# Designing a nanobody against an ACB domain-containing protein from Flavobacteriaceae

Target: MTDLDKRFNKAFEIASAMTDVLPPDIMLRFYAFYTIGKSETNIHIPSGESPVRNGFKLNALFQYNHLSTDEAKEKYIEIVEKYTNQKID

Starting nanobody (both chains numbered sequentially): QVQLVESGGGLVQAGGSLRLSCTASGYTISTNILAWYRQAPGKERELVAAINSGGNTLYADSVKGRFTISRDNTKNTVSLQMDSLKPEDTAVYYCNANNTDIRTGYDEEFWGQGTQVTVSS

A model of the two together, with the target as the first chain:
Amino acid sequence: MTDLDKRFNKAFEIASAMTDVLPPDIMLRFYAFYTIGKSETNIHIPSGESPVRNGFKLNALFQYNHLSTDEAKEKYIEIVEKYTNQKID
Amino acid sequence: QVQLVESGGGLVQAGGSLRLSCTASGYTISTNILAWYRQAPGKERELVAAINSGGNTLYADSVKGRFTISRDNTKNTVSLQMDSLKPEDTAVYYCNANNTDIRTGYDEEFWGQGTQVTVSS
Repeated sequence: MTDLDKRFNKAFEIASAMTDVLPPDIMLRFYAFYTIGKSETNIHIPSGESPVRNGFKLNALFQYNHLSTDEAKEKYIEIVEKYTNQKID
Repeated sequence: QVQLVESGGGLVQAGGSLRLSCTASGYTISTNILAWYRQAPGKERELVAAINSGGNTLYADSVKGRFTISRDNTKNTVSLQMDSLKPEDTAVYYCNANNTDIRTGYDEEFWGQGTQVTVSS
């Protein structure tokens, strides 16, 4: 496991513990960078309402799909650091 | 009135191929993100493939290398070439067109009625 992978996993732990309410466009960046960084495209339409519809998720993925996996990991770490005021070493 | 109409579904043996097509009427889909979703009995509808207006594509992990999405804006059509089909690909396949903008809140989405794909052993 690379140092980048360790930092990426730590960023996910920190982001998962966040209680702050973020604007939807910022939340979609968290989603897109994480999804591309994990190299996993898995969008389901669950029963019931969703706060972010699949169309917005798809649009966000296409906006950032030019990023490599490693670039997406780096941007995910960066955005988690910014919105949590933490440094991930 | 806007309609998305799927065609090309059917019964095929494992290892075989099918080509799904979806044509829009009453609406021009050239600027939309187009997608194919599928739903097997008792399961959630899941993304299979998507293609944006610029031709960039996304695929579910379970279909990468086997399925190819394409669009033909002059025919107002999106297609899904499905090769190396497996029994687990059995589902109703739905055509989807969407246009969203999170900054303005714009949200426009259309669905087809679905076409059955059945893959036998």

All structures and binding outcomes here come from computation, and none has been measured.

## Design 1: N52->R, T57->S, Y106->L

What happens when CDR2 gains an arginine and a serine, and CDR3 a leucine?

Prediction: The set is harmful relative to the starting nanobody, which remains the baseline. Binder N52 originally rests on target F62, while binder T57 and Y106 only graze the target. The variant cannot be placed reliably, so the cause stays unclear.

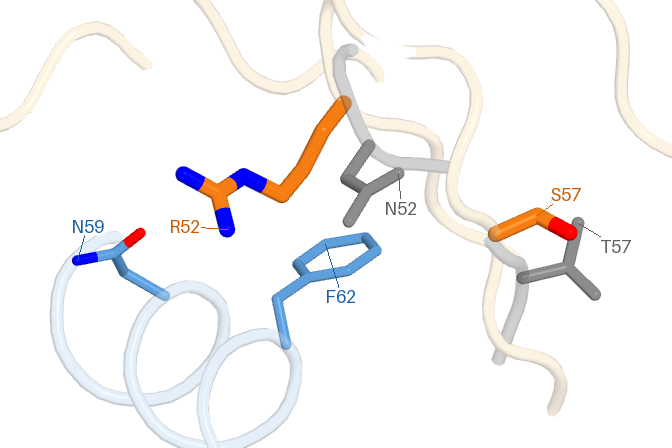
N52->R and T57->S near target N59 and F62, with old side chains gray, new ones orange and target residues blue. Throughout, dashed lines are the polar contacts of just the one model drawn; some don't hold up in repeat predictions, and the text doesn't count them.

## Design 2: I33->T, N52->Y, L58->D

How does the binder fare with more polar residues at 33 and 58 and a ring at 52?

Prediction: These mutations are harmful, leaving no trustworthy binding arrangement. All three original residues, from CDR1 and CDR2, lie against target F62. Threonine and aspartate may suit that hydrophobic surface poorly, though no mutation is tested separately.

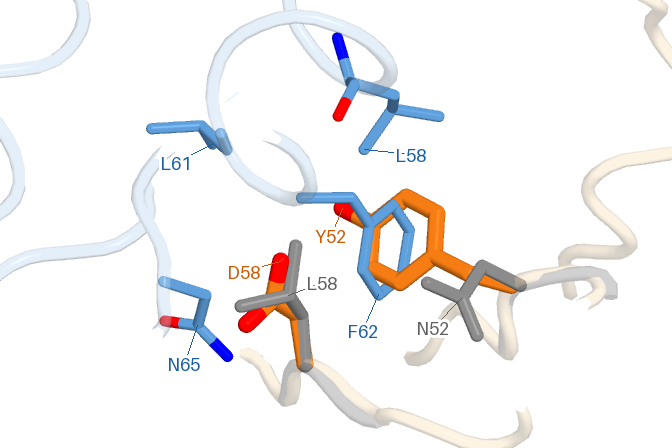
L58->D and N52->Y, laid onto the baseline pose, near target L58, L61, F62 and N65.

## Design 3: D101->M, I102->W

What do two large hydrophobic side chains do in CDR3?

Prediction: The pair is harmful. In the baseline, binder I102 nestles among target P24, D25, L28 and F56, while binder D101 skims target F56. Tryptophan might crowd that site, but the variant's position is too uncertain to tell.

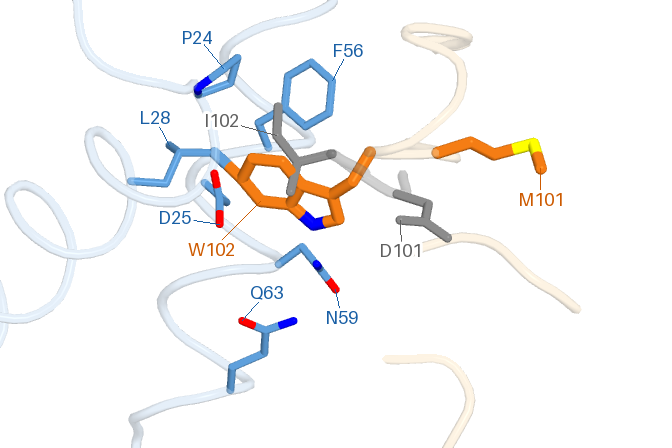
I102->W and D101->M near target P24, D25, L28 and F56.

## Design 4: N52->I, Y59->W

What follows from making CDR2 more hydrophobic?

Prediction: The change is harmful, and no dependable complex emerges. Binder N52 starts against target F62, and binder Y59 just reaches target T41. Isoleucine might seem a natural partner for phenylalanine, and these contacts do not explain the loss.

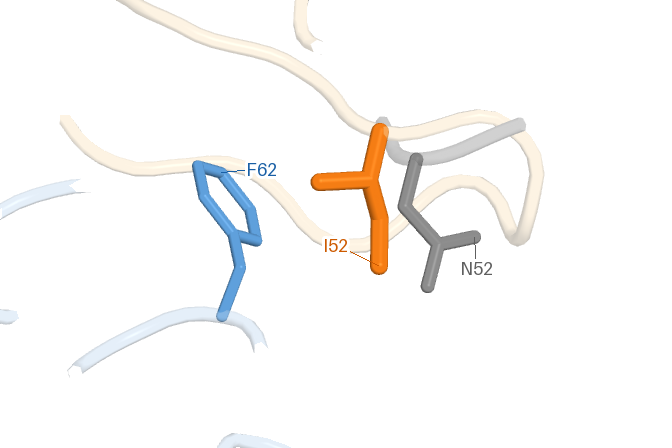
N52->I beside target F62.

## Design 5: I33->L, N56->D, N98->R

How does a leucine in CDR1 combine with new charges in CDR2 and CDR3?

Prediction: The combination is harmful, with no settled placement. Binder I33 and N56 originally meet target F62, and binder N98 brushes target G55 and L58. Charges may be costly beside these nonpolar residues, but the three effects cannot be separated.

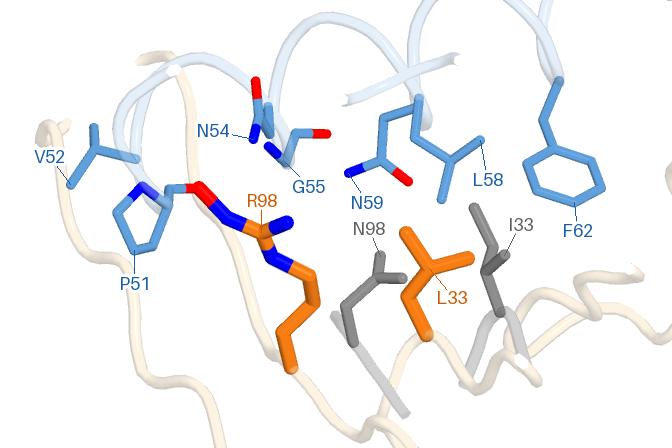
I33->L and N98->R near target G55, L58, N59 and F62.

## Design 6: A50->S, N56->L, Y106->Q

What comes of rearranging polar groups across CDR2 and CDR3?

Prediction: Together the mutations are harmful, and the docking becomes uncertain. In the baseline, binder A50 sits against target L58 and F62, binder N56 against target F62, and binder Y106 only marginally against target F56. Serine's hydroxyl could be unwelcome in alanine's hydrophobic niche.

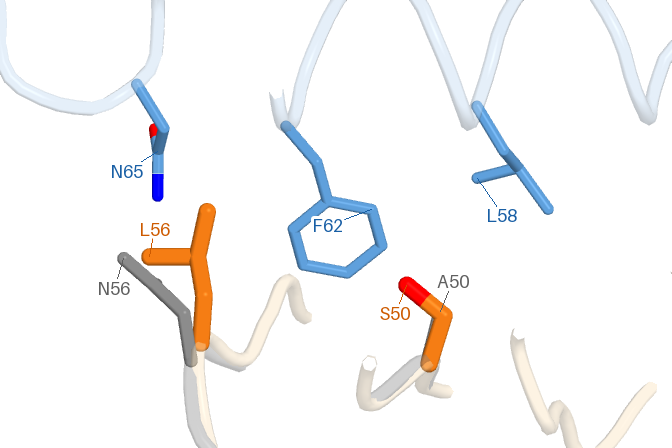
A50->S and N56->L, laid onto the baseline pose, near target L58, F62 and N65.

## Design 7: L58->F

How does a ring compare with leucine at this CDR2 position?

Prediction: This single mutation is harmful. Binder L58 fits against target L61 and F62, whereas the phenylalanine variant finds no convincing fit. Both side chains are hydrophobic, so size and shape probably matter here.

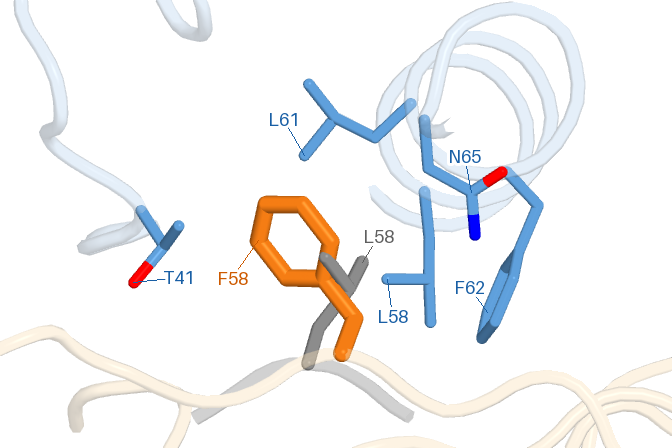
L58->F near target L58, L61 and F62.

## Design 8: D107->Y

What if a CDR3 aspartate becomes tyrosine?

Prediction: The swap is strongly helpful. Aspartate touches target F56; tyrosine covers both target G55 and F56 and hydrogen-bonds to the G55 backbone. Glycine leaves the helix surface open, so a ring probably suits this spot better than a charge. Although binder I102 loses target P24, Y107 joins the baseline.

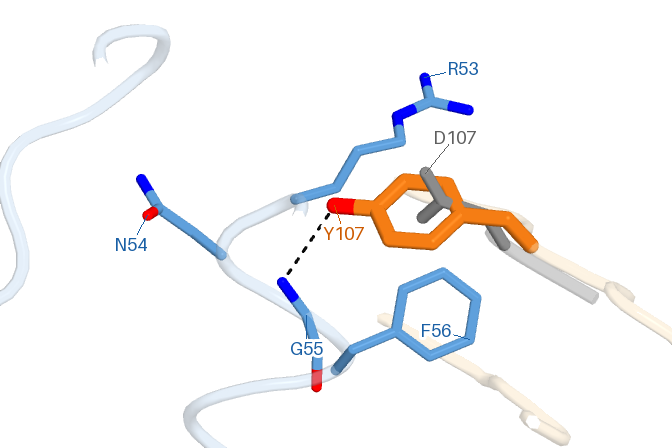
D107->Y beside target G55 and F56.

## Design 9: I33->Y

What does tyrosine do in CDR1?

Prediction: Here it is very harmful. Binder I33 contacts target L58, N59 and F62. Tyrosine keeps the latter two and hydrogen-bonds to target N59, but loses target L58. The new bond apparently cannot make up for isoleucine's fit.

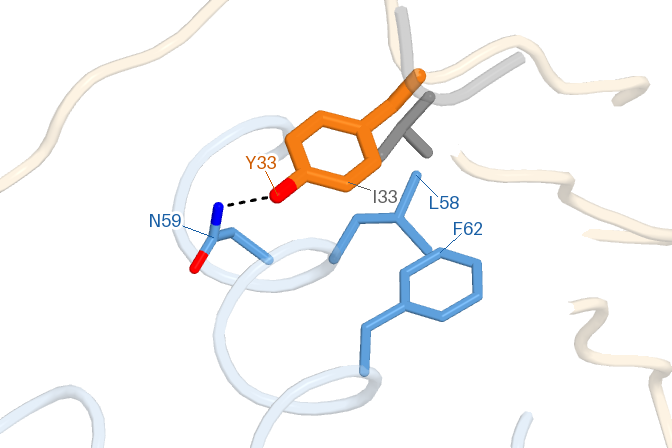
I33->Y beside target L58, N59 and F62.

## Design 10: I33->L, N56->S, Y59->W

What is the effect of three fairly conservative swaps in CDR1 and CDR2?

Prediction: The trio is harmless but offers no clear gain, so the baseline stays. Binder L33 retains target L58, N59 and F62, and binder S56 retains target F62. Neither ring at binder position 59 makes a lasting contact.

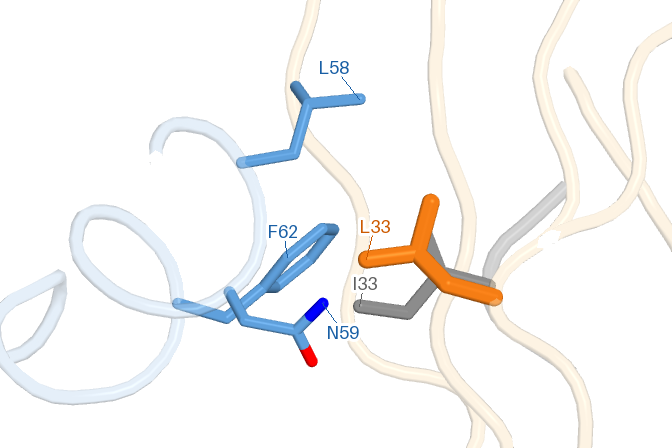
I33->L beside target L58, N59 and F62.

## Design 11: I51->F, L58->V, I102->V

What happens when one CDR2 residue grows while two others, in CDR2 and CDR3, shrink?

Prediction: The result is severely harmful, with no credible complex. In the baseline, binder I51 grazes target F62, binder L58 meets target L61 and F62, and binder I102 meets target L28 and F56. Valines may leave gaps, though the added phenylalanine could also contribute.

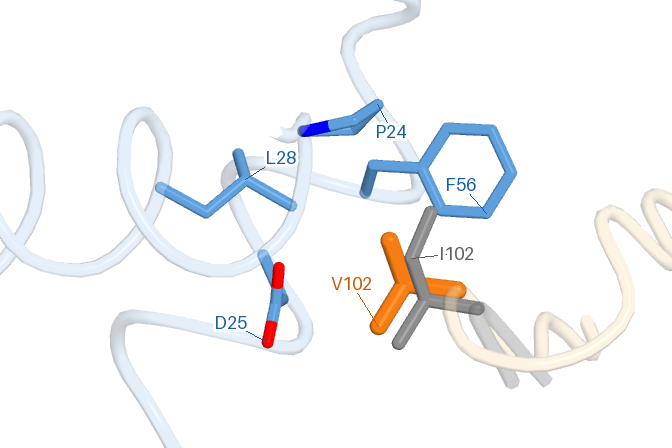
I102->V near target P24, D25, L28 and F56.

## Design 12: T31->G, Y107->M

How do glycine in CDR1 and methionine in CDR3 perform?

Prediction: They are very harmful. Binder position 31 has no steady contact either way. Methionine keeps target F56 but loses tyrosine's packing and hydrogen bond with target G55, the likelier cause. A new salt bridge between binder E109 and target R53 does not compensate.

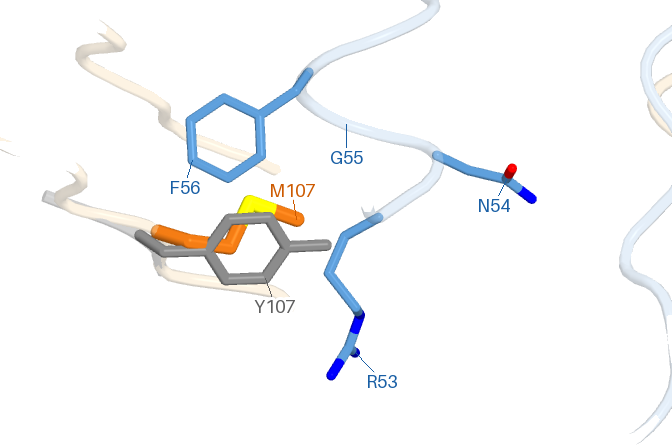
Y107->M near target R53, G55 and F56.

## Design 13: I33->L

What does this CDR1 mutation do alone?

Prediction: By itself it is harmful. Leucine touches the same target L58, N59 and F62, and binder I102 regains target P24, so the contacts offer no explanation. Isoleucine's branching may fit better, and the other mutations in design 10 may have offset this cost.

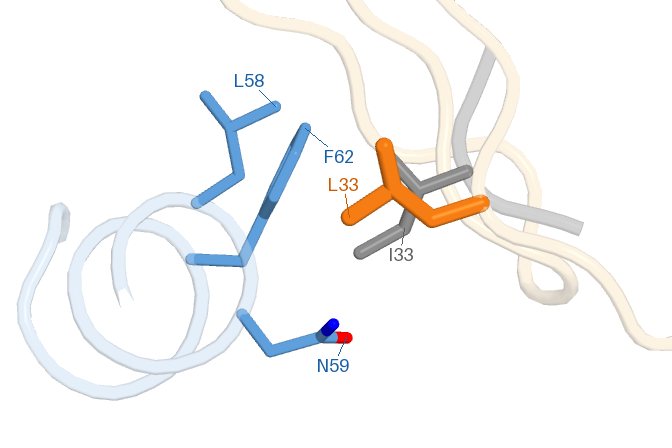
I33->L on its own, beside target L58, N59 and F62.

## Design 14: G105->A

What difference does one methyl group make in CDR3?

Prediction: The addition is harmful. Glycine's faint contact with target F56 disappears, and binder Y107 stops packing against target G55, although binder I102 recovers target P24. Glycine may permit a loop shape that positions the tyrosine.

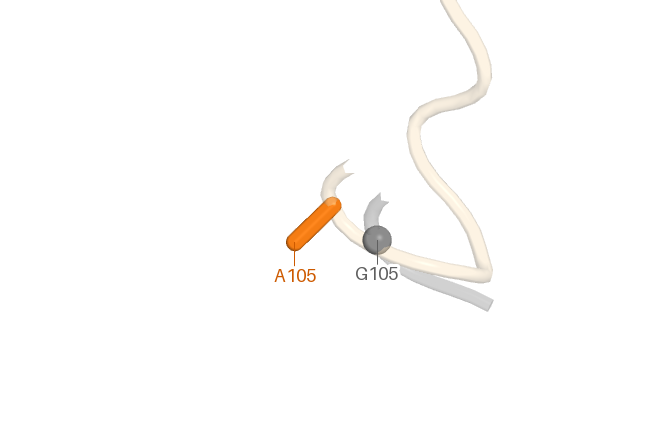
G105->A, with no target residue close enough to draw.

## Design 15: Y59->W, N98->F

What do a larger ring in CDR2 and a new one in CDR3 bring?

Prediction: The pair is strongly helpful, and both mutations enter the baseline. Binder W59 packs against target N42 and hydrogen-bonds with it, including through backbone, where tyrosine had no stable contact. Binder F98 turns asparagine's light touch on target G55 and L58 into firm packing, plausibly a better match for that nonpolar surface.

Elsewhere, binder Y37 gains a hydrogen bond to target N54, while binder I33 loses target L58. This comparison cannot divide the credit between the mutations.

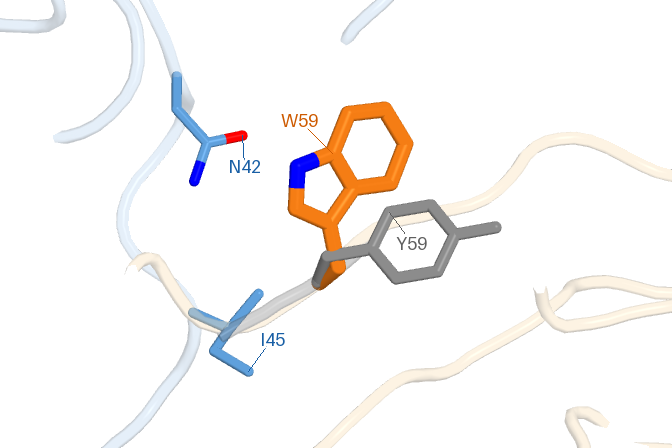
Y59->W near target N42 and I45, with the old binder laid onto the new pose.

## Design 16: I33->V, T57->L

What follows from shortening a CDR1 side chain and enlarging one in CDR2?

Prediction: The combination is severely harmful. Valine keeps target F62 but loses target N59. Binder position 57 trades a faint touch on target F62 for a backbone hydrogen bond with target N65. Framework contacts also shift, and binder Y37 loses its bond to target N54, suggesting that the binder sits differently.

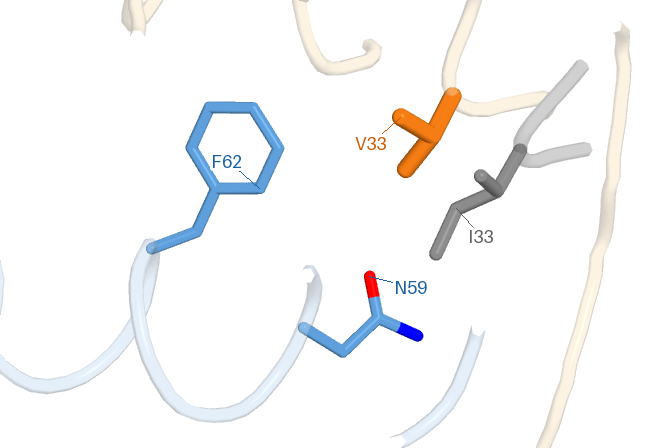
I33->V beside target N59 and F62.

## Design 17: F98->V, G105->K

How does CDR3 respond to a valine and a lysine?

Prediction: These mutations are harmful. Valine retains target G55 but not target L58, and lysine loses glycine's slight contact with target F56. Binder Y37 loses its bond to target N54, though binder Y107 bonds to the target G55 backbone. Either the missing ring or a stiffer loop could be responsible.

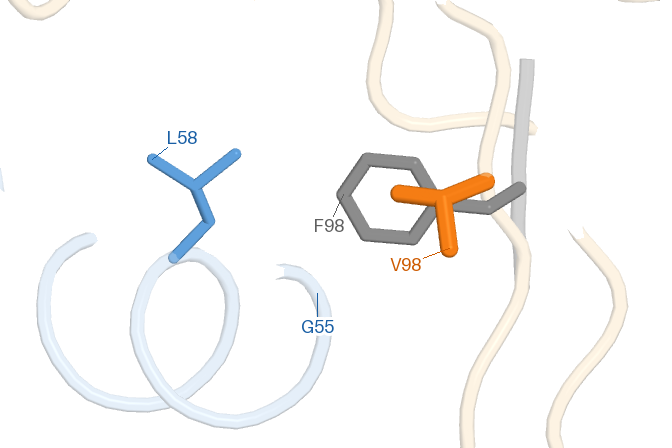
F98->V beside target G55 and L58.

## Design 18: N56->S, T57->K, E109->I

What happens with two polar swaps in CDR2 and an acid removed from CDR3?

Prediction: The set is helpful, and all three mutations join the baseline. Binder S56 keeps target F62 and adds a hydrogen bond to target N65, while binder K57, like threonine, only skims target F62. Binder I109 settles against target P51 and V52, hydrophobic residues that glutamate hardly reaches. Binder F98 also shifts from target L58 to F56. The new bond and packing are plausible contributors, but neither is isolated.

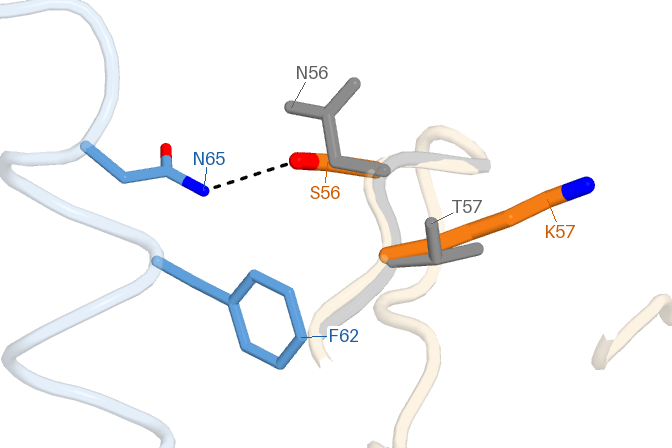
N56->S and T57->K near target F62 and N65.

## Design 19: F98->N

What does restoring the original asparagine in CDR3 do?

Prediction: The reversal is very harmful, so the baseline keeps F98. Packing against target G55 and F56 gives way to glancing contacts with target G55 and L58. Binder Y37 loses its bond to target N54, and binder L47 loses target L58. This isolates the value of phenylalanine, which seems to support neighboring contacts as well as its own.

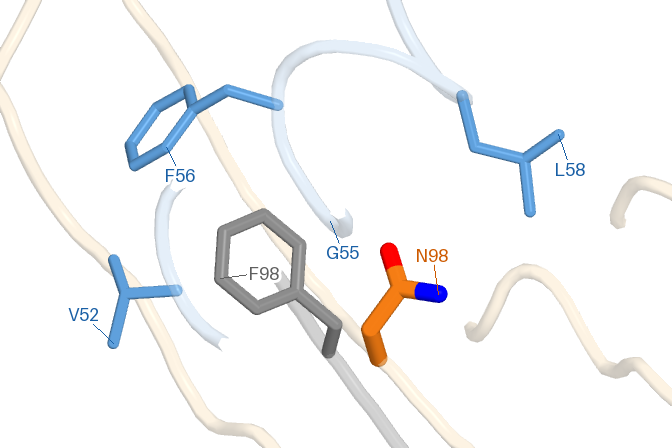
F98->N near target V52, G55, F56 and L58.

## What this target wants from a binder

Design 18 is the best overall and is predicted to bind far better than the starting nanobody, with a confidently modelled interface. It carries N56->S, T57->K, Y59->W, N98->F, D107->Y and E109->I.

Final sequence: QVQLVESGGGLVQAGGSLRLSCTASGYTISTNILAWYRQAPGKERELVAAINSGGSKLWADSVKGRFTISRDNTKNTVSLQMDSLKPEDTAVYYCNAFNTDIRTGYYEIFWGQGTQVTVSS

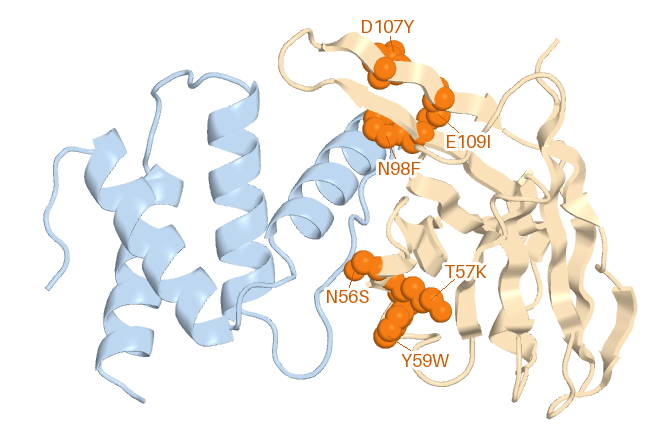
The final complex, with the target pale blue, the binder pale orange and side chains that differ from the start as orange spheres.

The predictions favor hydrophobic coverage of the target's helical surface from P51 to F62. The clearest gains come from aromatic side chains at binder positions 98 and 107, both against target F56 in the final model. Binder I102 and I109 extend that coverage to target L28 and to target P51 and V52, while binder G105 is best left as glycine.

Around target L58 and F62, the predictions favor keeping the binder's aliphatic I33 and L58. Binder A50 and N52 also line this patch, though they are only ever changed alongside other residues. At the edges, hydrogen bonds link binder S56 to target N65, binder W59 to target N42 and binder Y37 to target N54, with their separate contributions unresolved.

The predictions argue against removing the ring at binder position 98 or 107, adding one at 33 or 58, and assuming that leucine can stand in for isoleucine. In these models, an extra hydrogen bond or salt bridge does not reliably repay lost packing.